# Seventeen Positions of Interest? Reading an Antibody Interface Edit by Edit

Our target is an ArsR family transcriptional regulator from Lactobacillaceae.

Target sequence: MEKERTLAAFAAVMPAFAIFQDARRQQLMTELCCKEELTVNELTATTSLSRPAVSHHLKLMLDAGVIKVRQVGVERRYSPNLAPVIAQLKELTTALES

Starting antibody Fv, heavy chain (H:) and light chain (L:), each numbered sequentially: VH: QVQLKQSDAELVKPGASVKISCKASGYTFTDATDHWVKQKPEQGLDWIGYILPLIDNTKYNEKFKDKVTLTADKSSSTASMHLNSLTSEDSAVYFCKREFDEFTYWGQGTTLTVSS VL: DILMTQSHKFMSTSVGDRVSITCKASQDIDIDLAWYQQKPGRSPKVLIYSASNRHTGVPDRFTGSGSGTDFTLTISNVQSEDLTDYFCQQDLEPRLTFGVGTKLELK

Structure prediction before any mutation:
């Protein structure tokens, strides 16, 4: 096991872990995975959170790169961006097994 | 209620550097966004940038990227702004603004005076 | 950047009057707009979030309205303590932008 590679693999995935420690963000991600693309209003309807609270959590998730957003006319539509996270998890698994 | 306390007013010479701090007291959320805002006398508010301590990510207004460095210490709930190479144009009141959920909190402001 | 424009820097009114302060965004921001009050020497105080929702403790004489690009803060039955500065902030993007403010003065 190469220590520098393992530490780098942990560091790469840590933002996703920090984001998903919160159950509300887990729930938002689960909705996005099920429905592919949702607006802030549609996501708010799936939770007990206010629209500003949902918007705040979406901004955190965007900043961490675990979701993406697309402008469609006047609407902003959010979707999962999990391929990078999955690649990071696979790299961490490989580093730990070596 | 969350309260944000900023460091005391500063009087400094041109060319110097300064650190302005912003510390939360009471309960605070670790995944808040910490913004910094500049206000010159009789002028509007000018956004400097933010730091997201949860993942140590920062974004800067391009206008300030070479002037300002933002840091945060999660264990003390303290955000800091470092301003370098000070000139008289940097004289202003600087605010920290913390956001979480629907809640917005402002520090009391820190007056920076750069005088020869 | 999303530019926020308040066309009137100053507005004159009297105690008891009704006054409306406007804010225009350079692009559609849906309802992602906040209104602030700022007294001299003080930090801003949030009045309205999401264009029309009063923040806790804000008197009901403060009303926010609008969506898209055009927004209005209305103060009914103006009180003497309301004679200060008001500005808008877009809340769509994390890169915050602010209106320059409107100062409400005694006629």

Everything that follows is computed, not measured: the structures are models, and each reported effect rests on how a structure prediction model judges the interface.

## 1. L:D28Y

We begin in the first light-chain loop, CDR-L1, with the edit L:D28Y. This candidate outperforms the starting design by a wide margin in silico, so it becomes the incumbent. L:Asp28 sits against the target's Val74, and L:Tyr28 keeps that same neighbor. A likely reason is that an aromatic ring suits a greasy valine better than a charged carboxylate does. The model also shows a new salt bridge elsewhere, between H:Lys59 and the target's Asp63, which may contribute.

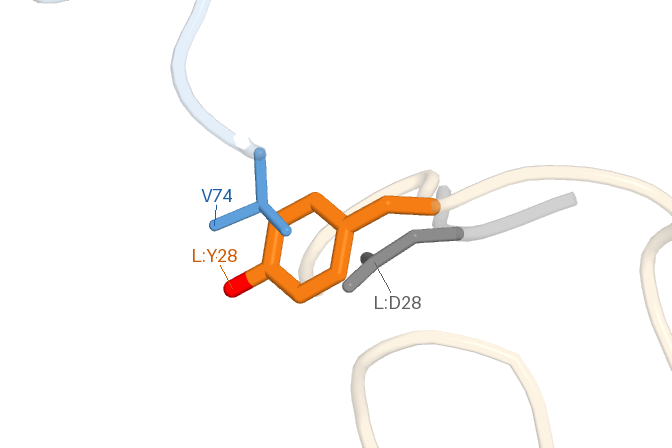
Close-up of L:D28Y near the target's Val74, with the old side chain in gray, the new one in orange and target residues in blue. In every panel, a dashed line is a polar contact in that particular model; some don't hold up in repeat predictions, and the text doesn't count them.

## 2. H:L54F

Now to the second heavy-chain loop, CDR-H2, and the edit H:L54F. In silico it underperforms badly, and the incumbent stays. H:Leu54 rests on the target's Ala18. H:Phe54 touches more: Ala18, Ile19 and Leu60. Yet the salt bridge from H:Lys59 to Asp63 disappears. Perhaps the larger ring is too bulky for this spot and disturbs its surroundings; added hydrophobic contact is clearly not enough by itself.

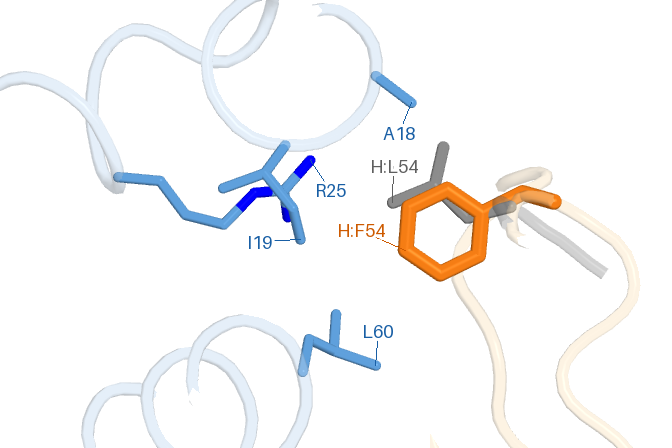
Close-up of H:L54F with the target's Ala18, Ile19, Arg25 and Leu60.

## 3. H:E102F with L:I31E

Two edits arrive together: H:E102F in CDR-H3 and L:I31E in CDR-L1. The pair underperforms the incumbent by a large margin in silico and is set aside. H:Glu102 hydrogen-bonds to the target's Ser50 and lies against Pro52; H:Phe102 gives up that polar bond and covers Pro52 and Ala53. L:Ile31 packs against Arg51, while L:Glu31 has hardly any contact with it, despite the opposite charge. H:Asp101 also loses its salt bridge with Arg24, and H:Asp31 its backbone hydrogen bond to His56. Lost polar contacts plausibly matter here, but we can't divide the blame between the edits.

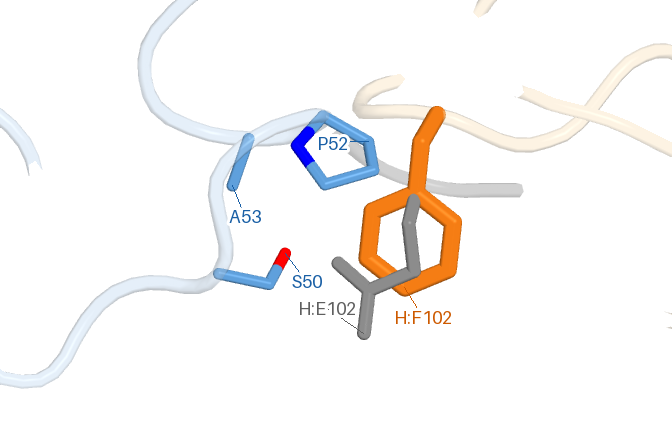
Close-up of H:E102F with the target's Ser50, Pro52 and Ala53.

## 4. H:Y50L with H:I55E

Both edits are in CDR-H2 this time: H:Y50L and H:I55E. Far behind the incumbent in silico, this candidate goes no further. In the incumbent, H:Tyr50 hydrogen-bonds to the target's Asp63, and H:Ile55 nestles against Pro15, Asp63 and Ala64. The model doesn't place the double variant reliably, so there are no new contacts to read. Still, the chemistry offers a hint: leucine's side chain can't make the tyrosine's hydrogen bond, and glutamate brings negative charge toward Asp63. Either edit, or both, could be responsible.

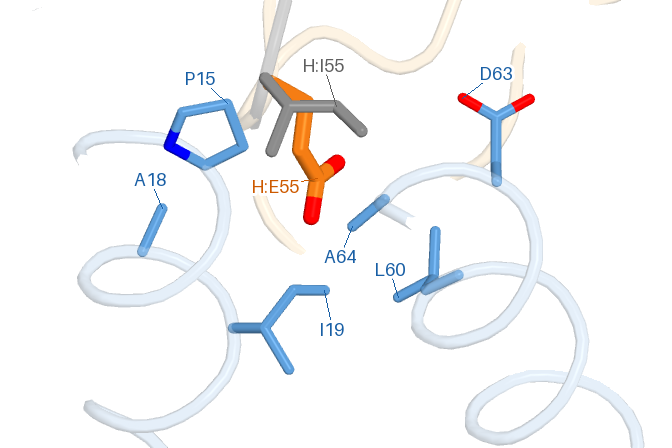
Close-up of H:I55E, laid onto the earlier design's pose, with the target's Pro15, Ala18, Ile19, Leu60, Asp63 and Ala64.

## 5. H:I55R with H:E102D

What if position 55 carries the opposite charge? Here H:I55R comes with H:E102D. The combination underperforms heavily in silico, leaving the incumbent in place. H:Ile55 has its hydrophobic seat by Pro15 and Ala64, beside Asp63; H:Glu102 has its hydrogen bond to Ser50 and its contact with Pro52. Once more the variant's pose is too uncertain to say what replaces them. Arginine could in principle pair with Asp63, but a long charged chain may fit poorly among small, greasy neighbors. With two edits, that remains a suspicion.

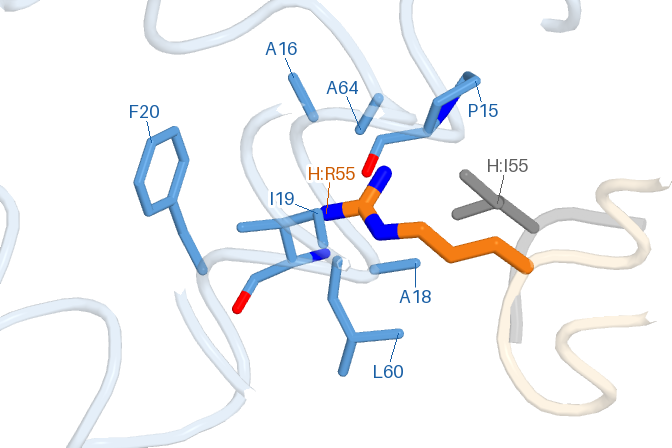
Close-up of H:I55R, laid onto the earlier design's pose, with the target's Pro15, Ala16, Ala18, Ile19, Phe20, Leu60 and Ala64.

## 6. H:L52I

A subtle one: H:L52I, again in CDR-H2, swaps one hydrophobic side chain for another of the same size. It outperforms the incumbent in silico, and we carry it forward. Both H:Leu52 and H:Ile52 pack against the target's Leu60 and Asp63, so the contacts at this position don't explain the gain. What does change is next door, where H:Ile55 now also reaches Ile19. The different branching of isoleucine may let the loop settle slightly differently, though that is only an inference.

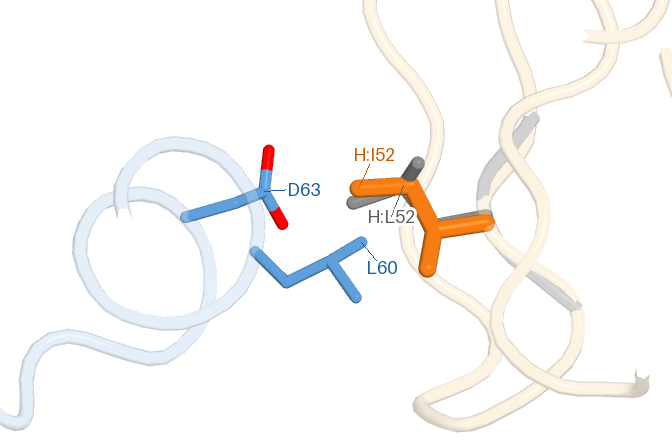
Close-up of H:L52I with the target's Leu60 and Asp63.

## 7. H:L54I with L:Y28P

We return to two familiar positions with H:L54I and L:Y28P. Together they underperform the incumbent in silico, so neither is kept. Locally, little seems to move: H:Ile54 still rests on the target's Ala18, as H:Leu54 does, and L:Pro28 still touches Val74, as L:Tyr28 does. One loss shows up elsewhere, where H:Asp31 no longer packs against Leu60. Proline lacks tyrosine's aromatic ring, which could weaken the Val74 contact, but the pair can't tell us which edit costs more.

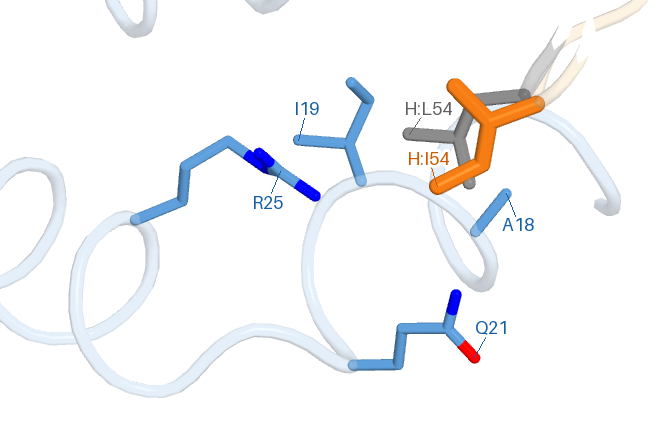
Close-up of H:L54I with the target's Ala18, Ile19, Gln21 and Arg25.

## 8. H:I55R

Here is H:I55R again, now with no companion. By itself it underperforms the incumbent by a wide margin in silico, and it is dropped. H:Ile55 now has four target neighbors, Pro15, Ile19, Asp63 and Ala64, most of them hydrophobic. The arginine variant has no reliable modelled pose, so its contacts stay unknown. This isolates the edit: arginine alone is enough for a large predicted loss, plausibly because its charge suits a mostly greasy pocket badly.

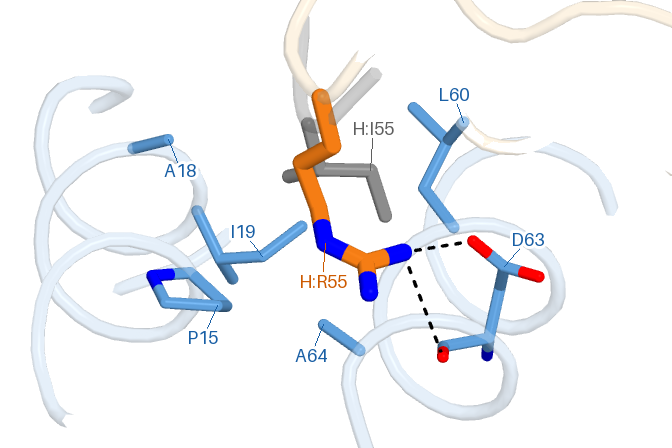
Close-up of H:I55R with the target's Pro15, Ala18, Ile19, Leu60, Asp63 and Ala64.

## 9. H:D101Y with L:P94E

This candidate edits both third loops, with H:D101Y in CDR-H3 and L:P94E in CDR-L3. It underperforms in silico, and the incumbent holds. H:Asp101 forms a salt bridge with the target's Arg24, a hydrogen bond to His57 and a contact with Ala53. H:Tyr101 packs on Ala53, His56 and His57, but the charge pairing is gone. L:Glu94 lies against Lys59 much as L:Pro94 does. H:Glu102 also loses its bond to Ser50. Losing the negative charge facing Arg24 is a reasonable suspect, not an isolated cause.

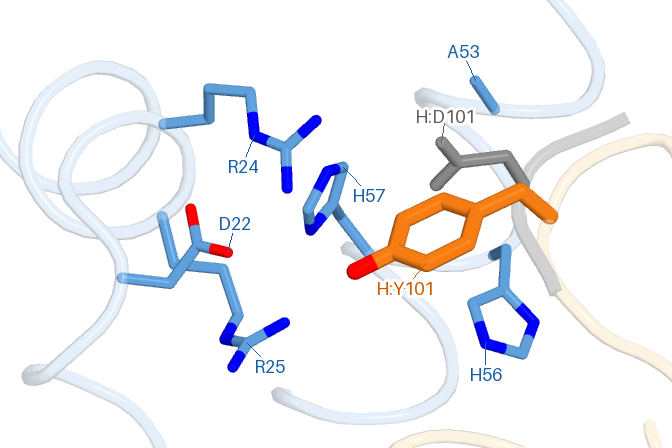
Close-up of H:D101Y with the target's Asp22, Arg24, Arg25, Ala53, His56 and His57.

## 10. L:E93D

In CDR-L3, L:E93D keeps the charge and shortens the side chain. The result is level with the incumbent in silico, so the incumbent remains. L:Glu93 makes a salt bridge with the target's Arg76, whereas L:Asp93 holds no steady contact, perhaps because it is too short. That the prediction barely shifts suggests this bridge counts for little.

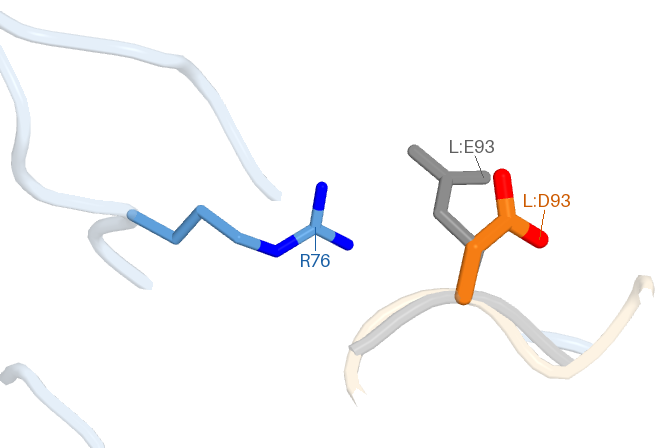
Close-up of L:E93D with the target's Arg76.

## 11. H:I52R with L:D30E

Next, H:I52R in CDR-H2 joins L:D30E in CDR-L1. This candidate falls far short of the incumbent in silico and isn't adopted. H:Ile52 packs on the target's Leu60 and Asp63; H:Arg52 keeps both, touches Lys59 and adds a salt bridge with Asp63. Meanwhile H:Asn57 loses its hydrogen bonds to Asp63. L:Glu30 retains the salt bridge with Arg51 that L:Asp30 makes. Perhaps the arginine gains its partner at a neighbor's expense, but the two edits remain entangled.

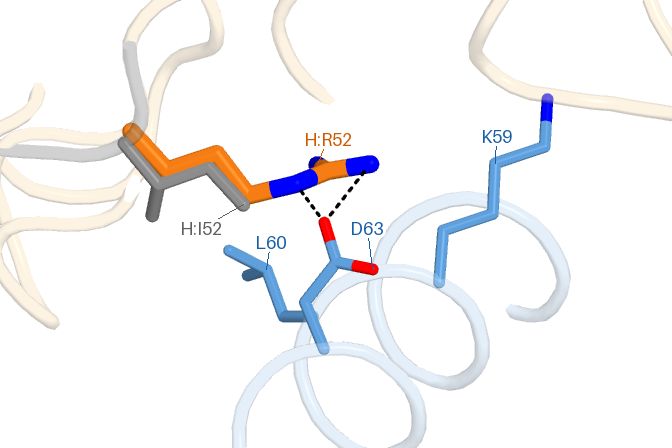
Close-up of H:I52R with the target's Lys59, Leu60 and Asp63.

## 12. H:N57S with H:D101E

Two conservative edits come next: H:N57S in CDR-H2 and H:D101E in CDR-H3. As a pair they outperform the incumbent in silico, and both are carried forward. H:Asn57 hydrogen-bonds to the target's Asp63 through both its backbone and its side chain; the smaller H:Ser57 keeps a hydrogen bond to Asp63. H:Glu101 preserves all that H:Asp101 does: the Arg24 salt bridge, the Ala53 contact and the His57 hydrogen bond. H:Phe100 now packs on His56 and His57, which may help. Which edit earns the gain is unresolved.

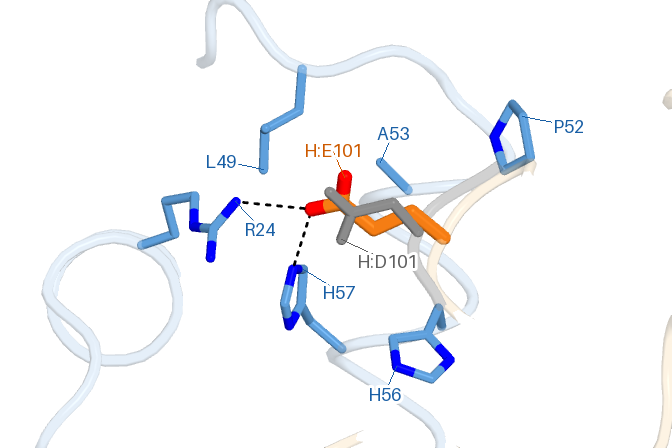
Close-up of H:D101E with the target's Arg24, Leu49, Pro52, Ala53, His56 and His57.

## 13. H:D31I

In CDR-H1, H:D31I trades a charge for a hydrophobic chain. Its in silico showing is far below the incumbent's, so it is rejected. H:Asp31 has a salt bridge with the target's Arg25, packs on Arg25 and Leu60, and sits uncomfortably near the like-charged Asp22. H:Ile31 keeps only the backbone hydrogen bond to His56. Relief from Asp22 evidently doesn't compensate; the lost pairing with Arg25 is the likeliest reason.

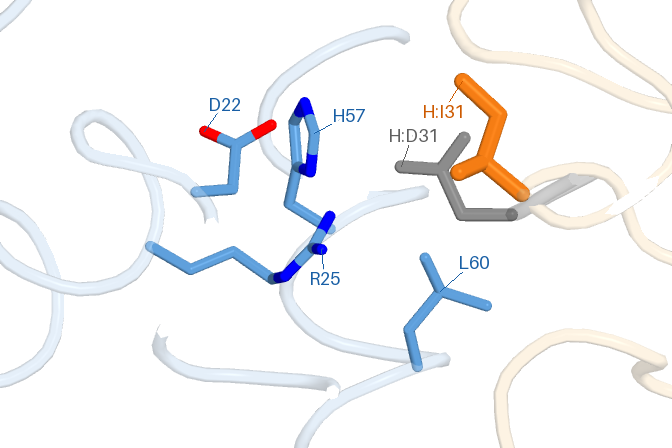
Close-up of H:D31I with the target's Asp22, Arg25, His57 and Leu60.

## 14. L:D91E

L:D91E lengthens an acid in CDR-L3. In silico it neither outperforms nor underperforms the incumbent, which stays. L:Asp91 meets the target's Lys59 twice, through a backbone hydrogen bond and a salt bridge. L:Glu91 keeps only the backbone bond. The salt bridge therefore seems to add little to the prediction.

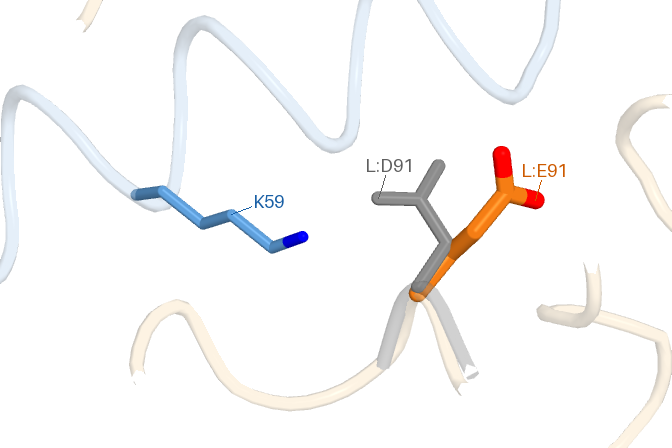
Close-up of L:D91E with the target's Lys59.

## 15. H:F100Y

Adding a hydroxyl in CDR-H3 gives H:F100Y. It ties with the incumbent in silico, and no change is made. H:Phe100 packs on the target's His56 and His57; H:Tyr100 keeps His56, gives up His57 and gains a hydrogen bond to Arg24. H:Asp31 also stops packing on Arg25. Gains and losses may simply cancel.

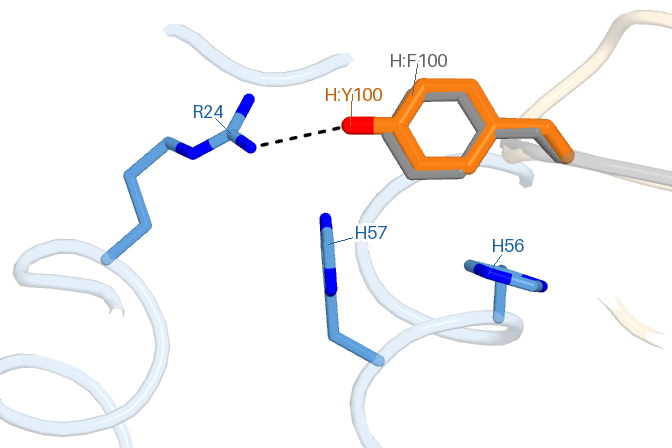
Close-up of H:F100Y with the target's Arg24, His56 and His57.

## 16. H:I52R with L:I31N

H:I52R reappears, now beside L:I31N in CDR-L1. The pair underperforms the incumbent in silico and is left behind. H:Arg52 again gains a salt bridge with the target's Asp63 while staying on Leu60. L:Asn31 exchanges L:Ile31's packing on Arg51 for a hydrogen bond. Elsewhere, H:Asp31 loses packing on Arg25, and H:Phe100 on His57. New polar contacts don't appear to repay those losses.

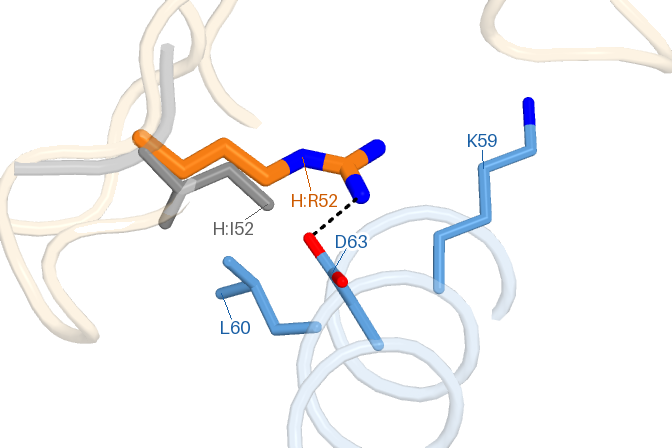
Close-up of H:I52R with the target's Lys59, Leu60 and Asp63.

## 17. H:I52R with H:E101M

Finally, H:I52R is paired with H:E101M in CDR-H3. This one also underperforms in silico, and the incumbent survives. H:Arg52 makes its salt bridge with the target's Asp63 and touches Lys59 and Leu60. H:Met101 packs on Ala53, His56 and His57, but loses H:Glu101's salt bridge with Arg24. H:Phe100 lets go of both histidines. The missing charge opposite Arg24 may matter, though H:I52R clouds the reading.

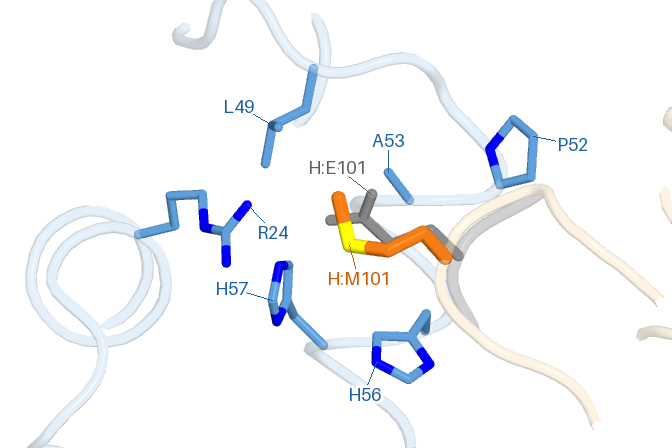
Close-up of H:E101M with the target's Arg24, Leu49, Pro52, Ala53, His56 and His57.

The overall best is therefore the candidate from section 12, which carries L:D28Y, H:L52I, H:N57S and H:D101E, and is predicted to be far better than the start.

Final design: VH: QVQLKQSDAELVKPGASVKISCKASGYTFTDATDHWVKQKPEQGLDWIGYIIPLIDSTKYNEKFKDKVTLTADKSSSTASMHLNSLTSEDSAVYFCKREFEEFTYWGQGTTLTVSS VL: DILMTQSHKFMSTSVGDRVSITCKASQYIDIDLAWYQQKPGRSPKVLIYSASNRHTGVPDRFTGSGSGTDFTLTISNVQSEDLTDYFCQQDLEPRLTFGVGTKLELK

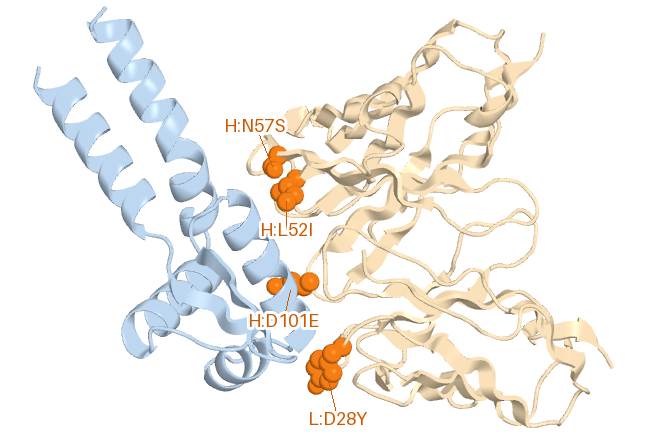
The whole final complex, target in pale blue and binder in pale orange, with side chains that differ from the start as orange spheres.

## What this target wants from a binder

The predictions favor a heavy chain that is greasy in the middle and acidic at the flanks. At H:55, keep isoleucine against Pro15, Ile19 and Ala64; arginine alone costs a great deal. At H:54, leucine on Ala18 is favored and phenylalanine is not. At H:52, isoleucine beats leucine, while arginine appears only in losing pairs, despite its salt bridge with Asp63.

Acids belong opposite the target's arginines. H:Asp31, facing Arg25, has the clearest support. An acid at H:101, facing Arg24, is also favored, but every edit there comes with a partner. H:Tyr50 and H:Ser57 offer hydrogen bonds to Asp63, and H:Glu102 one to Ser50; none of these is tested alone.

On the light chain, an aromatic residue at L:28 beside Val74 is the clear preference over aspartate. L:Asp30 and L:Asp32 pair with Arg51, though their value isn't isolated. L:91 and L:93 tolerate a swap between acids, as H:100 tolerates phenylalanine or tyrosine.

What to avoid, then, is charge in the greasy center, excess bulk at H:54, and the loss of the acid at H:31. And a new contact in a model is not, by itself, a better predicted binder.